Mutating a minibinder against a VOC domain-containing protein

The target is a VOC domain-containing protein from unclassified Planctomycetota.

Target sequence: MARFHHVGVPSKVRRDGETYLEGGKVHITDPGRHPYGFEYLRFERGSPLPKELQTMPHVAFMVESVEAALEGEKVVLPPLDATPELRVAFIMKDGVLIEVMQRR

Starting binder sequence: SFEEERREMLRTLRFFFRNIAFFRRELRRLRRNGDGGDEEDEEQYRFAQRMLAFFMRVAALLLREFQRFEARERRR

Folding the sequences together gives this model.
């Protein structure tokens, strides 16, 4: 079953505790250290990620299988390994940008 | 388990409703302060509008999923 993990919020503000994800040219904060579970995302110019990810807030769920979660859904970002331990994808459902994540 | 999954879904719904209430309050605050034409105040207002809309959409989606969840469990 899908388990809620965090809310992602695009922001231009530099914050303490950012980690840089080189492949996405994005700085992110740890949602586990935020009182409301927010992951702030600060994108650099030239990020290869879809415009939706760079402009829209998203909700993220941990799932058993990313591929299964994508069946029948509108895919915004196909599955990729965000880290060696985490496979992710993004879909759009009912106007909501949704991240699905699977631990490897 | 059914009880654990139900509790998790309700906790998630509560999180989104709490944020809906927060951003509704923020919009009221920003409207009272926002007659100066300041670019920063306008950006804060629009951000709060986007976040409120986002949380409301997610809550609606999660309510539908919760209703489907409860309906499936009663079919046993």
């Amino acid at each position: 079953m899908a388990r809620f993990h965090h809310v992602g919020v695009p922001s231009k503000v530099r914050r303490d505790g950012e980690t840089y994800l080189e492949g996405g040219k994005v700085h992110i904060t740890d949602p586990g250290r935020h009182p409301y579970g927010f992951e702030y995302l600060r994108f650099e110019r030239g990020s290869p990620l879809p415009k939706e990810l760079q402009t829209m807030p998203h909700v993220a769920f941990m799932v058993e299988s990313v591929e299964a979660a994508l069946e029948g859904e509108k895919v915004v970002l196909p599955p990729l390994d965000a880290t060696p331990e985490l496979r992710v994808a993004f879909i759009m459902k009912d106007g909501v940008l949704i991240e699905v994540m699977q631990r490897r | 388990s059914f009880e654990e999954e139900r509790r998790e879904m309700l906790r998630t719904l509560r999180f989104f409703f709490r944020n809906i209430a927060f951003f509704r309050r923020e919009l009221r605050r920003l409207r009272r302060n926002g007659d100066g034409g300041d670019e920063e105040d306008e950006e804060q207002y629009r951000f709060a509008q986007r976040m409120l809309a986002f949380f409301m959409r997610v809550a609606a989606l999660l309510l539908r999923e919760f209703q489907r969840f409860e309906a499936r469990e009663r079919r046993r």

All structures and binding effects here are computed, not measured.

1. Q: The binder's Leu27, in helix 1, has no lasting contact with the target. What is p.Leu27Ile likely to do to binding? A: Likely nothing. Isoleucine also stays clear of the target, and the starting design remains the current lead.

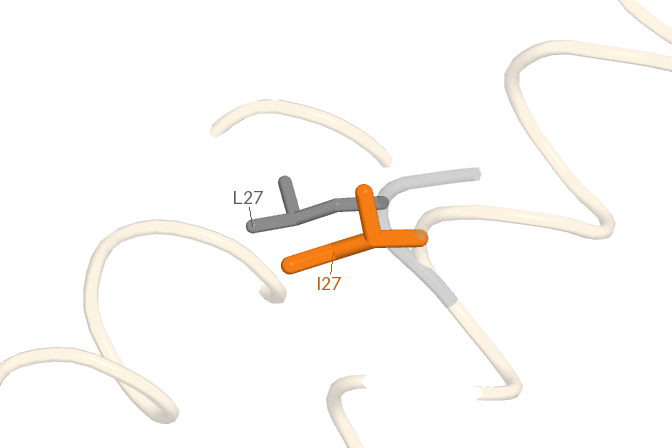
The p.Leu27Ile site, with no target residue near enough to draw; close-ups show old side chains in gray, new ones in orange and target residues in blue. Each close-up shows one of several predicted models, with close polar atoms joined by dashes; the text goes by what most predictions agree on, which may be fewer bonds.

2. Q: Binder Arg72, late in helix 2, is also off the interface. Is the p.Arg72Pro candidate predicted to bind more strongly? A: No, it appears comparable and is not kept. Proline makes no contact, though binder Phe16 loses touch with target Val59. A helix breaker is probably tolerable this near the chain's end.

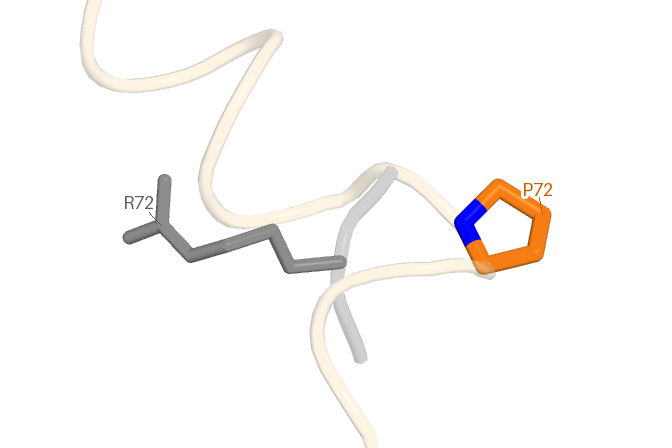
The p.Arg72Pro site, with the old binder overlaid on the new pose and no target residue in range.

3. Q: Leu61, in helix 2, rests against target Lys93. Would you expect p.Leu61Gly to loosen the binder's hold? A: Yes, the predicted hold loosens greatly. The candidate has no reliable placement on the target. Glycine removes the nonpolar side chain and favors helices poorly, and either could be responsible.

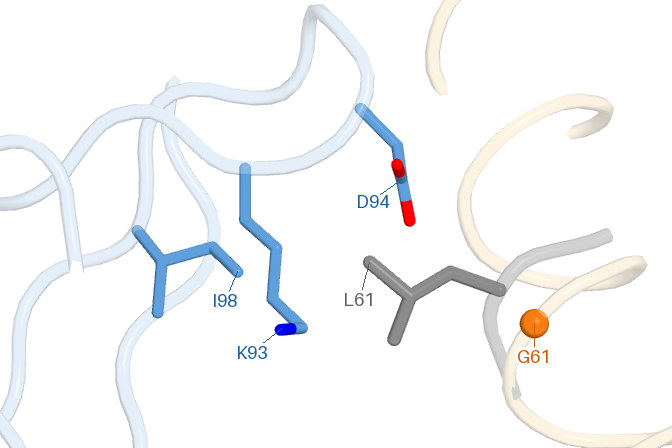
The p.Leu61Gly site with target Lys93, Asp94 and Ile98.

4. Q: Phe16, in helix 1, nestles among target Phe4, Val7 and Val59, while Leu61 meets target Lys93. Suppose someone swapped in p.Phe16Trp + p.Leu61Ser. Would that be an upgrade? A: No, a large predicted downgrade, with no dependable binding arrangement. Tryptophan may crowd the hydrophobic patch, and serine, like glycine, may be too small at 61. Their effects cannot be separated.

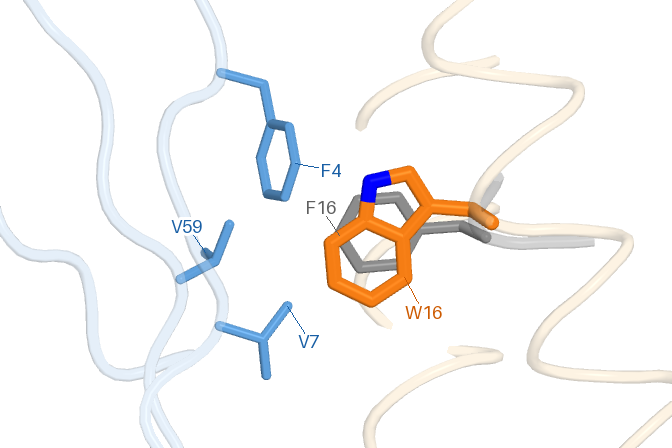
The p.Phe16Trp site with target Phe4, Val7 and Val59.

5. Q: Glu5, in helix 1, touches target Met1, and Phe47, in helix 2, covers target Val9. Does p.Glu5Gln + p.Phe47Ile disrupt association? A: Yes, modelled association weakens. Gln5 still meets Met1, but Ile47 loses Val9, and binder Phe16 slips off target Val59. Isoleucine's shorter reach is a plausible cause, though neither mutation is tested alone.

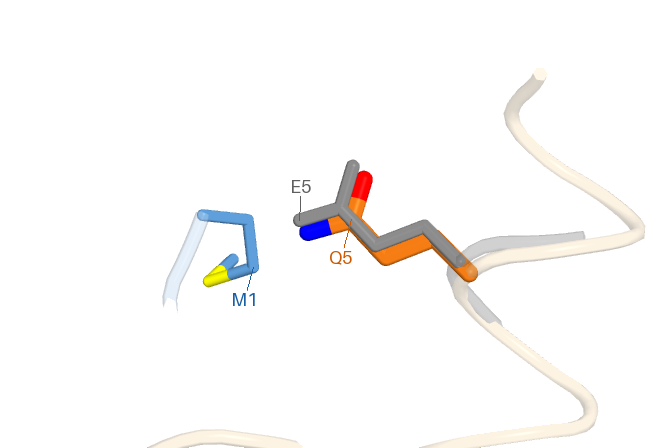
The p.Glu5Gln site with target Met1.

6. Q: Phe54, in helix 2, lies against target Val7, Pro57, His58 and Val59. Is the p.Phe54Leu candidate predicted to be the better binder? A: No, it is predicted to be far worse, and where it would dock is uncertain. Leucine is hydrophobic too, which suggests that this surface needs the breadth of a flat ring.

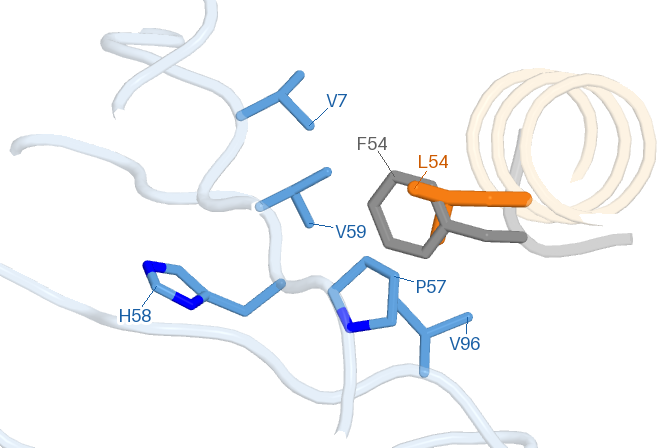
The p.Phe54Leu site with target Val7, Pro57, His58, Val59 and Val96.

7. Q: Val58, a turn further along helix 2, sits against target Val59 and Val96. What is p.Val58Ile likely to do to binding? A: Likely diminish it sharply. No convincing complex emerges. Isoleucine adds just one carbon, so the fit between these valines is probably tight.

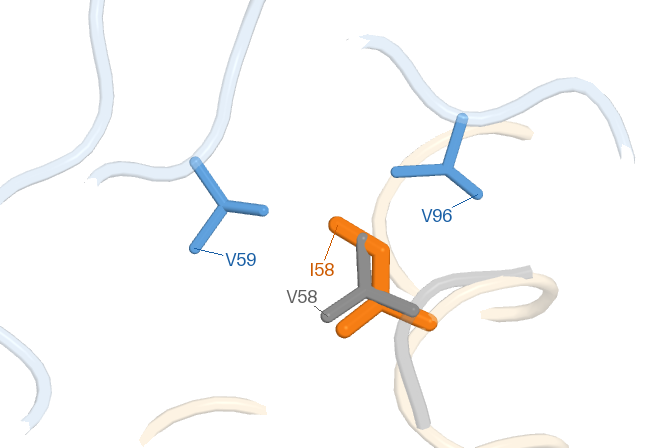
The p.Val58Ile site with target Val59 and Val96.

8. Q: Binder Glu5 touches target Met1, and Met51, in helix 2, contacts target Val9 and Pro57. Is p.Glu5Asp + p.Met51Pro predicted to bind more strongly? A: No, it appears to bind far more weakly, with no trustworthy placement. Proline is the likelier cause, since it removes methionine's packing and breaks backbone hydrogen bonding in mid-helix, but the shorter Asp5 may contribute.

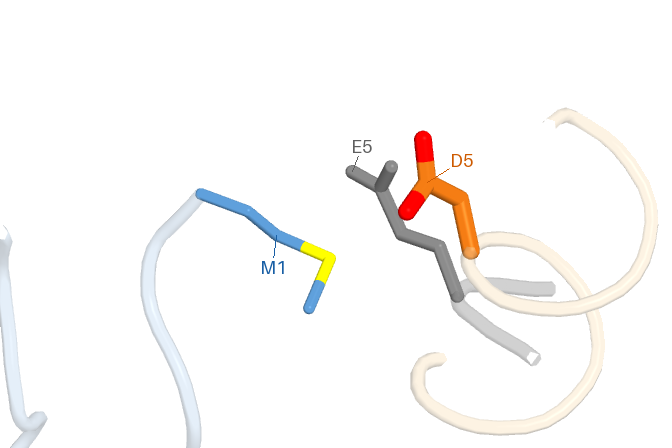
The p.Glu5Asp site with target Met1.

9. Q: Binder Arg72 has no steady partner on the target. Would you expect p.Arg72Glu to loosen the hold? A: No, the predicted hold is essentially unchanged. Glutamate finds no partner either, so charge here seems to matter little. The starting design is still the current lead.

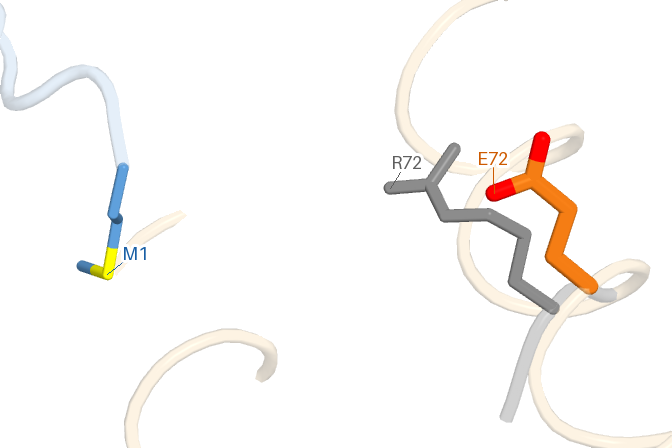
The p.Arg72Glu site with target Met1.

10. Q: Binder Leu61 leans on target Lys93. Suppose someone swapped in p.Leu61Phe. Would that be an upgrade? A: No, a predicted downgrade. The ring keeps Lys93 and reaches target Ile98, but binder Phe16, Phe54 and Val58 all lose target Val59. The extra bulk may prop the helices away from the central strand. With the glycine and serine results, this points to a medium-sized side chain.

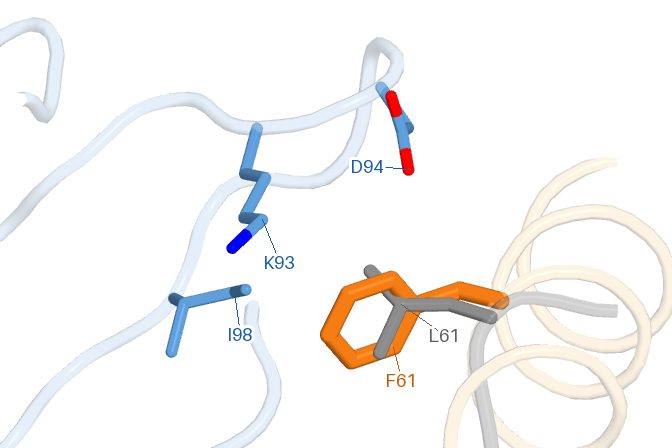
The p.Leu61Phe site with target Lys93, Asp94 and Ile98.

11. Q: Arg18, in helix 1, only grazes target Tyr36. Does p.Arg18Asn disrupt association? A: No, association is predicted to improve, and this candidate becomes the current lead. Asn18 has no persistent target contact, so the contacts do not explain the gain.

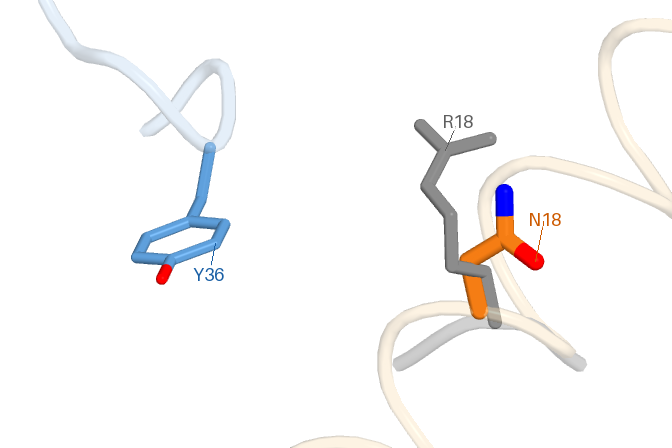
The p.Arg18Asn site with target Tyr36.

12. Q: Phe22, in helix 1, rests on target Tyr36, while Glu70, in helix 2, is off the interface. Is p.Phe22His + p.Glu70Val predicted to be the better binder? A: Yes, predicted better, and both mutations carry forward. His22 keeps Tyr36, Val70 stays clear, and binder Glu8 regains the packing and salt bridge with target Arg3 that it had at the start. A more polar ring may suit the tyrosine, but neither mutation can be credited alone.

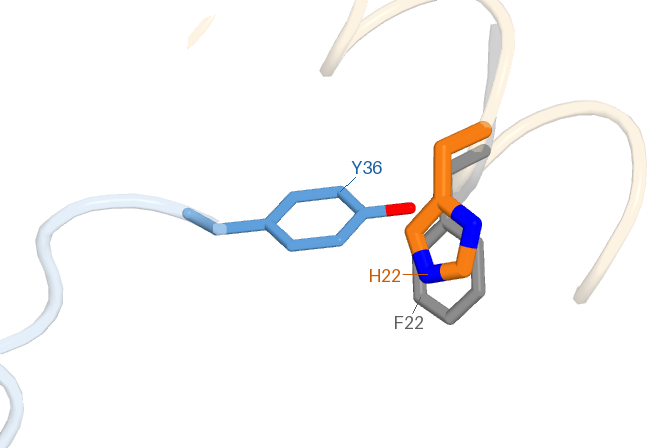
The p.Phe22His site with target Tyr36.

13. Q: Glu8, in helix 1, pairs with target Arg3, and binder Phe16 contacts target Phe4, Val7 and Val59. What is p.Glu8Lys + p.Phe16Tyr likely to do to binding? A: Likely diminish it greatly, leaving no credible docked arrangement. Lysine would bring positive charge to an arginine, and tyrosine would push a hydroxyl into a nonpolar patch. Either could account for the loss.

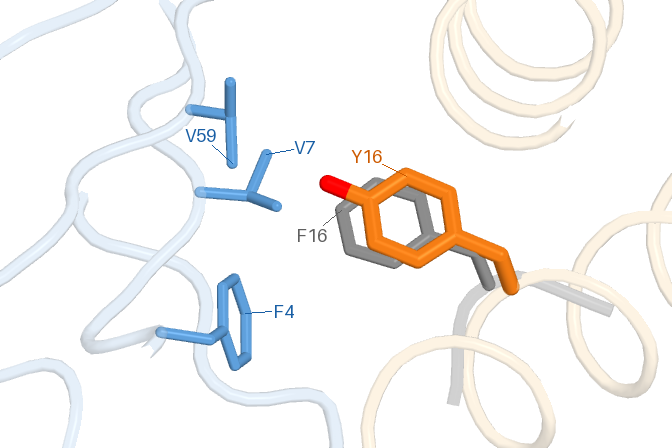
The p.Phe16Tyr site, with the candidate overlaid on the earlier pose beside target Phe4, Val7 and Val59.

14. Q: Binder Glu8 forms a salt bridge with target Arg3, and Arg50, in helix 2, has no regular contact. Is p.Glu8Asn + p.Arg50Val predicted to bind more strongly? A: Yes, it appears to, and it becomes the current lead. Asn8 only brushes Arg3, but binder Glu5 takes over the salt bridge, and Val50 settles against target Pro57. That added nonpolar contact may help, though its share of the gain is unknown.

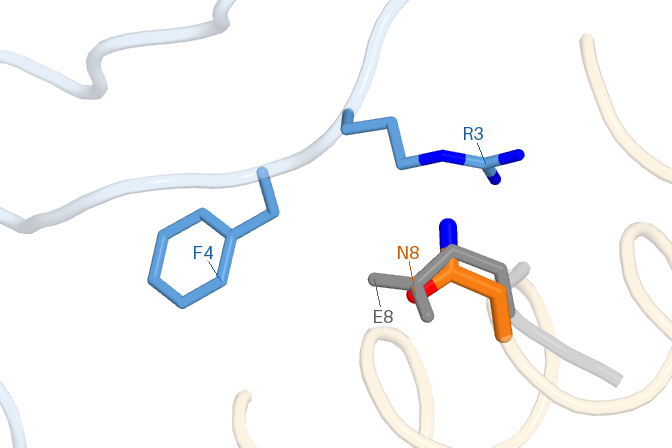
The p.Glu8Asn site with target Arg3 and Phe4.

15. Q: Asn19, in helix 1, skims target Phe38. Would you expect p.Asn19Gly to loosen the hold? A: No, the predicted hold tightens, and the mutation is kept. Gly19 makes no steady contact, but binder Asn8 now touches target Met1 and hydrogen-bonds to the backbone of target Ala2. Meanwhile, binder Glu5 loses its bridge to target Arg3, binder Arg11 nears that like charge, and binder Phe54 leaves target Val7. Removing the side chain may let helix 1 reseat, though these mixed changes give no clear explanation.

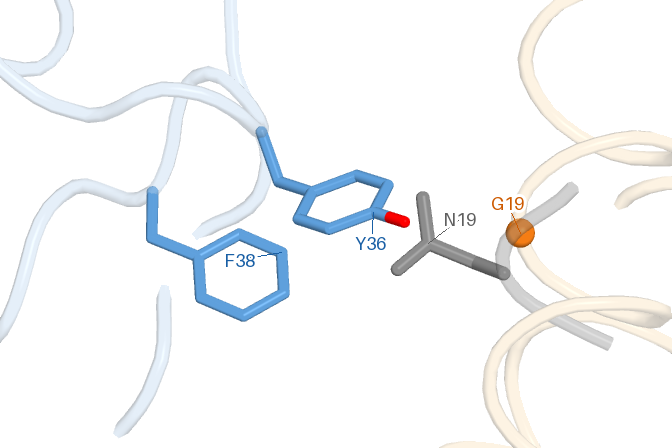
The p.Asn19Gly site with target Tyr36 and Phe38.

16. Q: Binder Glu5 touches target Met1, and binder Val58 fits against target Val59 and Val96. Suppose someone swapped in p.Glu5His + p.Val58Ala. Would that be an upgrade? A: No, a predicted downgrade. His5 keeps Met1, but Ala58 loses Val59 and scarcely reaches Val96. Binder Asn8 loses its Met1 and Ala2 contacts, although binder Phe54 recovers target Val7 and binder Arg11 moves off target Arg3. Alanine may underfill a space that isoleucine overfills, but His5 could share the blame.

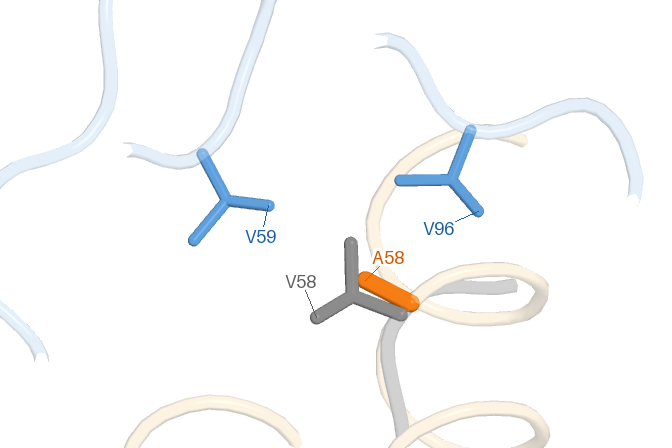
The p.Val58Ala site with target Val59 and Val96.

17. Q: Neither Ala21, in helix 1, nor Gln44, in helix 2, engages the target. Does p.Ala21Gly + p.Gln44Ala disrupt association? A: No, modelled association is about the same. Both replacements stay off the interface, which probably explains the tolerance, and neither is kept.

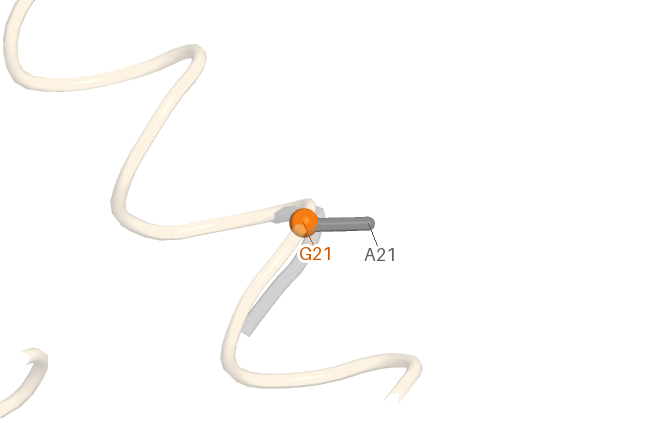
The p.Ala21Gly site, with no target residue close enough to show.

18. Q: Met9, in helix 1, makes no sustained target contact. Is p.Met9Gln predicted to be the better binder? A: No, it is predicted to be comparable. Glutamine makes no contact either, so a polar side chain seems acceptable here. The current lead stands.

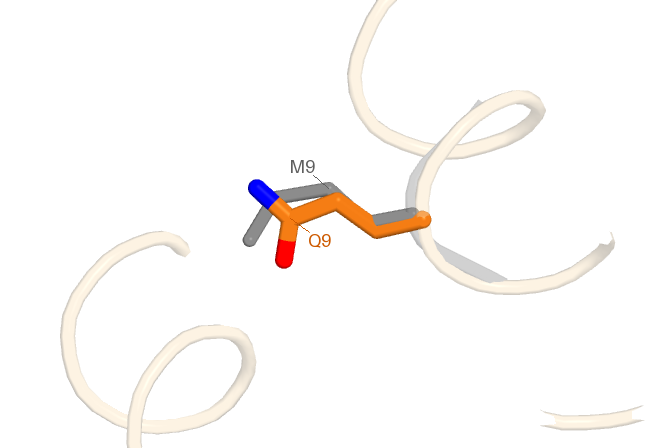
The p.Met9Gln site, with no target residue in drawing range.

19. Q: Arg57, in helix 2, lightly brushes target Asp94, Gly95 and Val96. What is p.Arg57Ala likely to do to binding? A: Likely nothing, and it is not adopted. Alanine retains only a faint touch on Val96, suggesting that the arginine adds little despite the nearby aspartate.

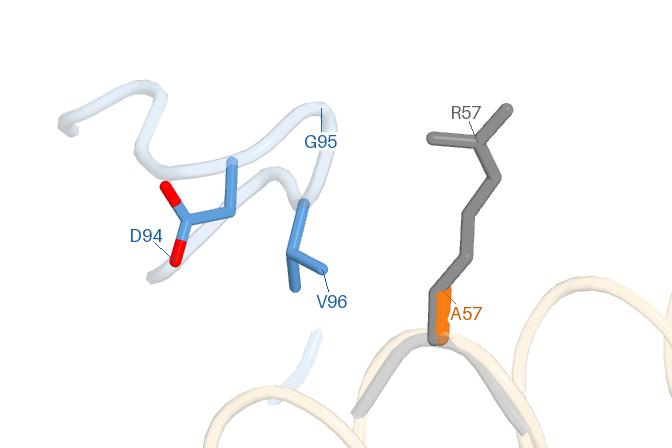
The p.Arg57Ala site with target Asp94, Gly95 and Val96.

The best design is candidate 15, carrying p.Glu8Asn + p.Arg18Asn + p.Asn19Gly + p.Phe22His + p.Arg50Val + p.Glu70Val. It is predicted to bind far better than the start, with a confidently modelled interface.

Final binder sequence: SFEEERRNMLRTLRFFFNGIAHFRRELRRLRRNGDGGDEEDEEQYRFAQVMLAFFMRVAALLLREFQRFVARERRR

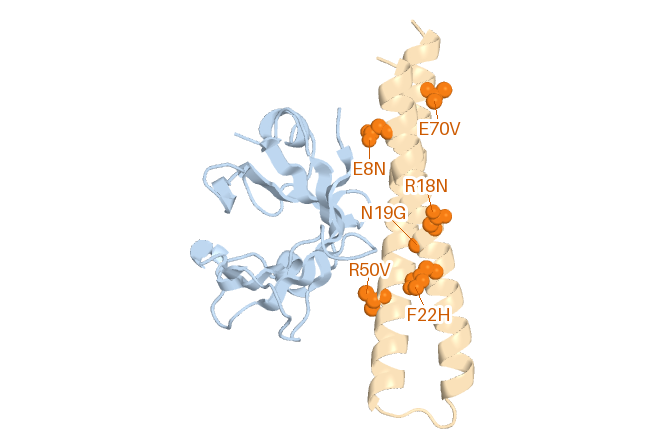
The final complex, with the target in pale blue, the binder in pale orange and side chains that differ from the start as orange spheres.

The predictions favor a closely fitted hydrophobic face against the target's strands. Binder Phe15 and Phe16 cover target Phe4 and Val7, while binder Phe54, Val58 and Leu61 follow the surface from target Pro57 and Val59 to Val96 and Lys93. Single mutations support an aromatic ring at 54, nothing larger than valine at 58 and a leucine-sized side chain at 61. Paired mutations suggest, less firmly, keeping Phe16, Phe47 and Met51 and placing valine at 50, against target Pro57.

Around this core, the favored design sets Phe23, Met51 and Phe55 against target Phe38. Its polar contacts lie at the edges: binder Asn8 bonds to the backbone of target Ala2, and binder Arg64 and Glu65 pair with target Asp94 and Lys93, respectively, though those salt bridges are untested by mutation. A salt bridge to target Arg3 appears dispensable, and the predictions prefer shorter side chains at binder positions 18 and 19, near target Tyr36 and Phe38.

The predictions argue against resizing core side chains, even conservatively, and more tentatively against proline in mid-helix or lysine at binder position 8. Binder positions 9, 21, 27, 44, 57 and 72 tolerate the mutations tried but offer no predicted gain.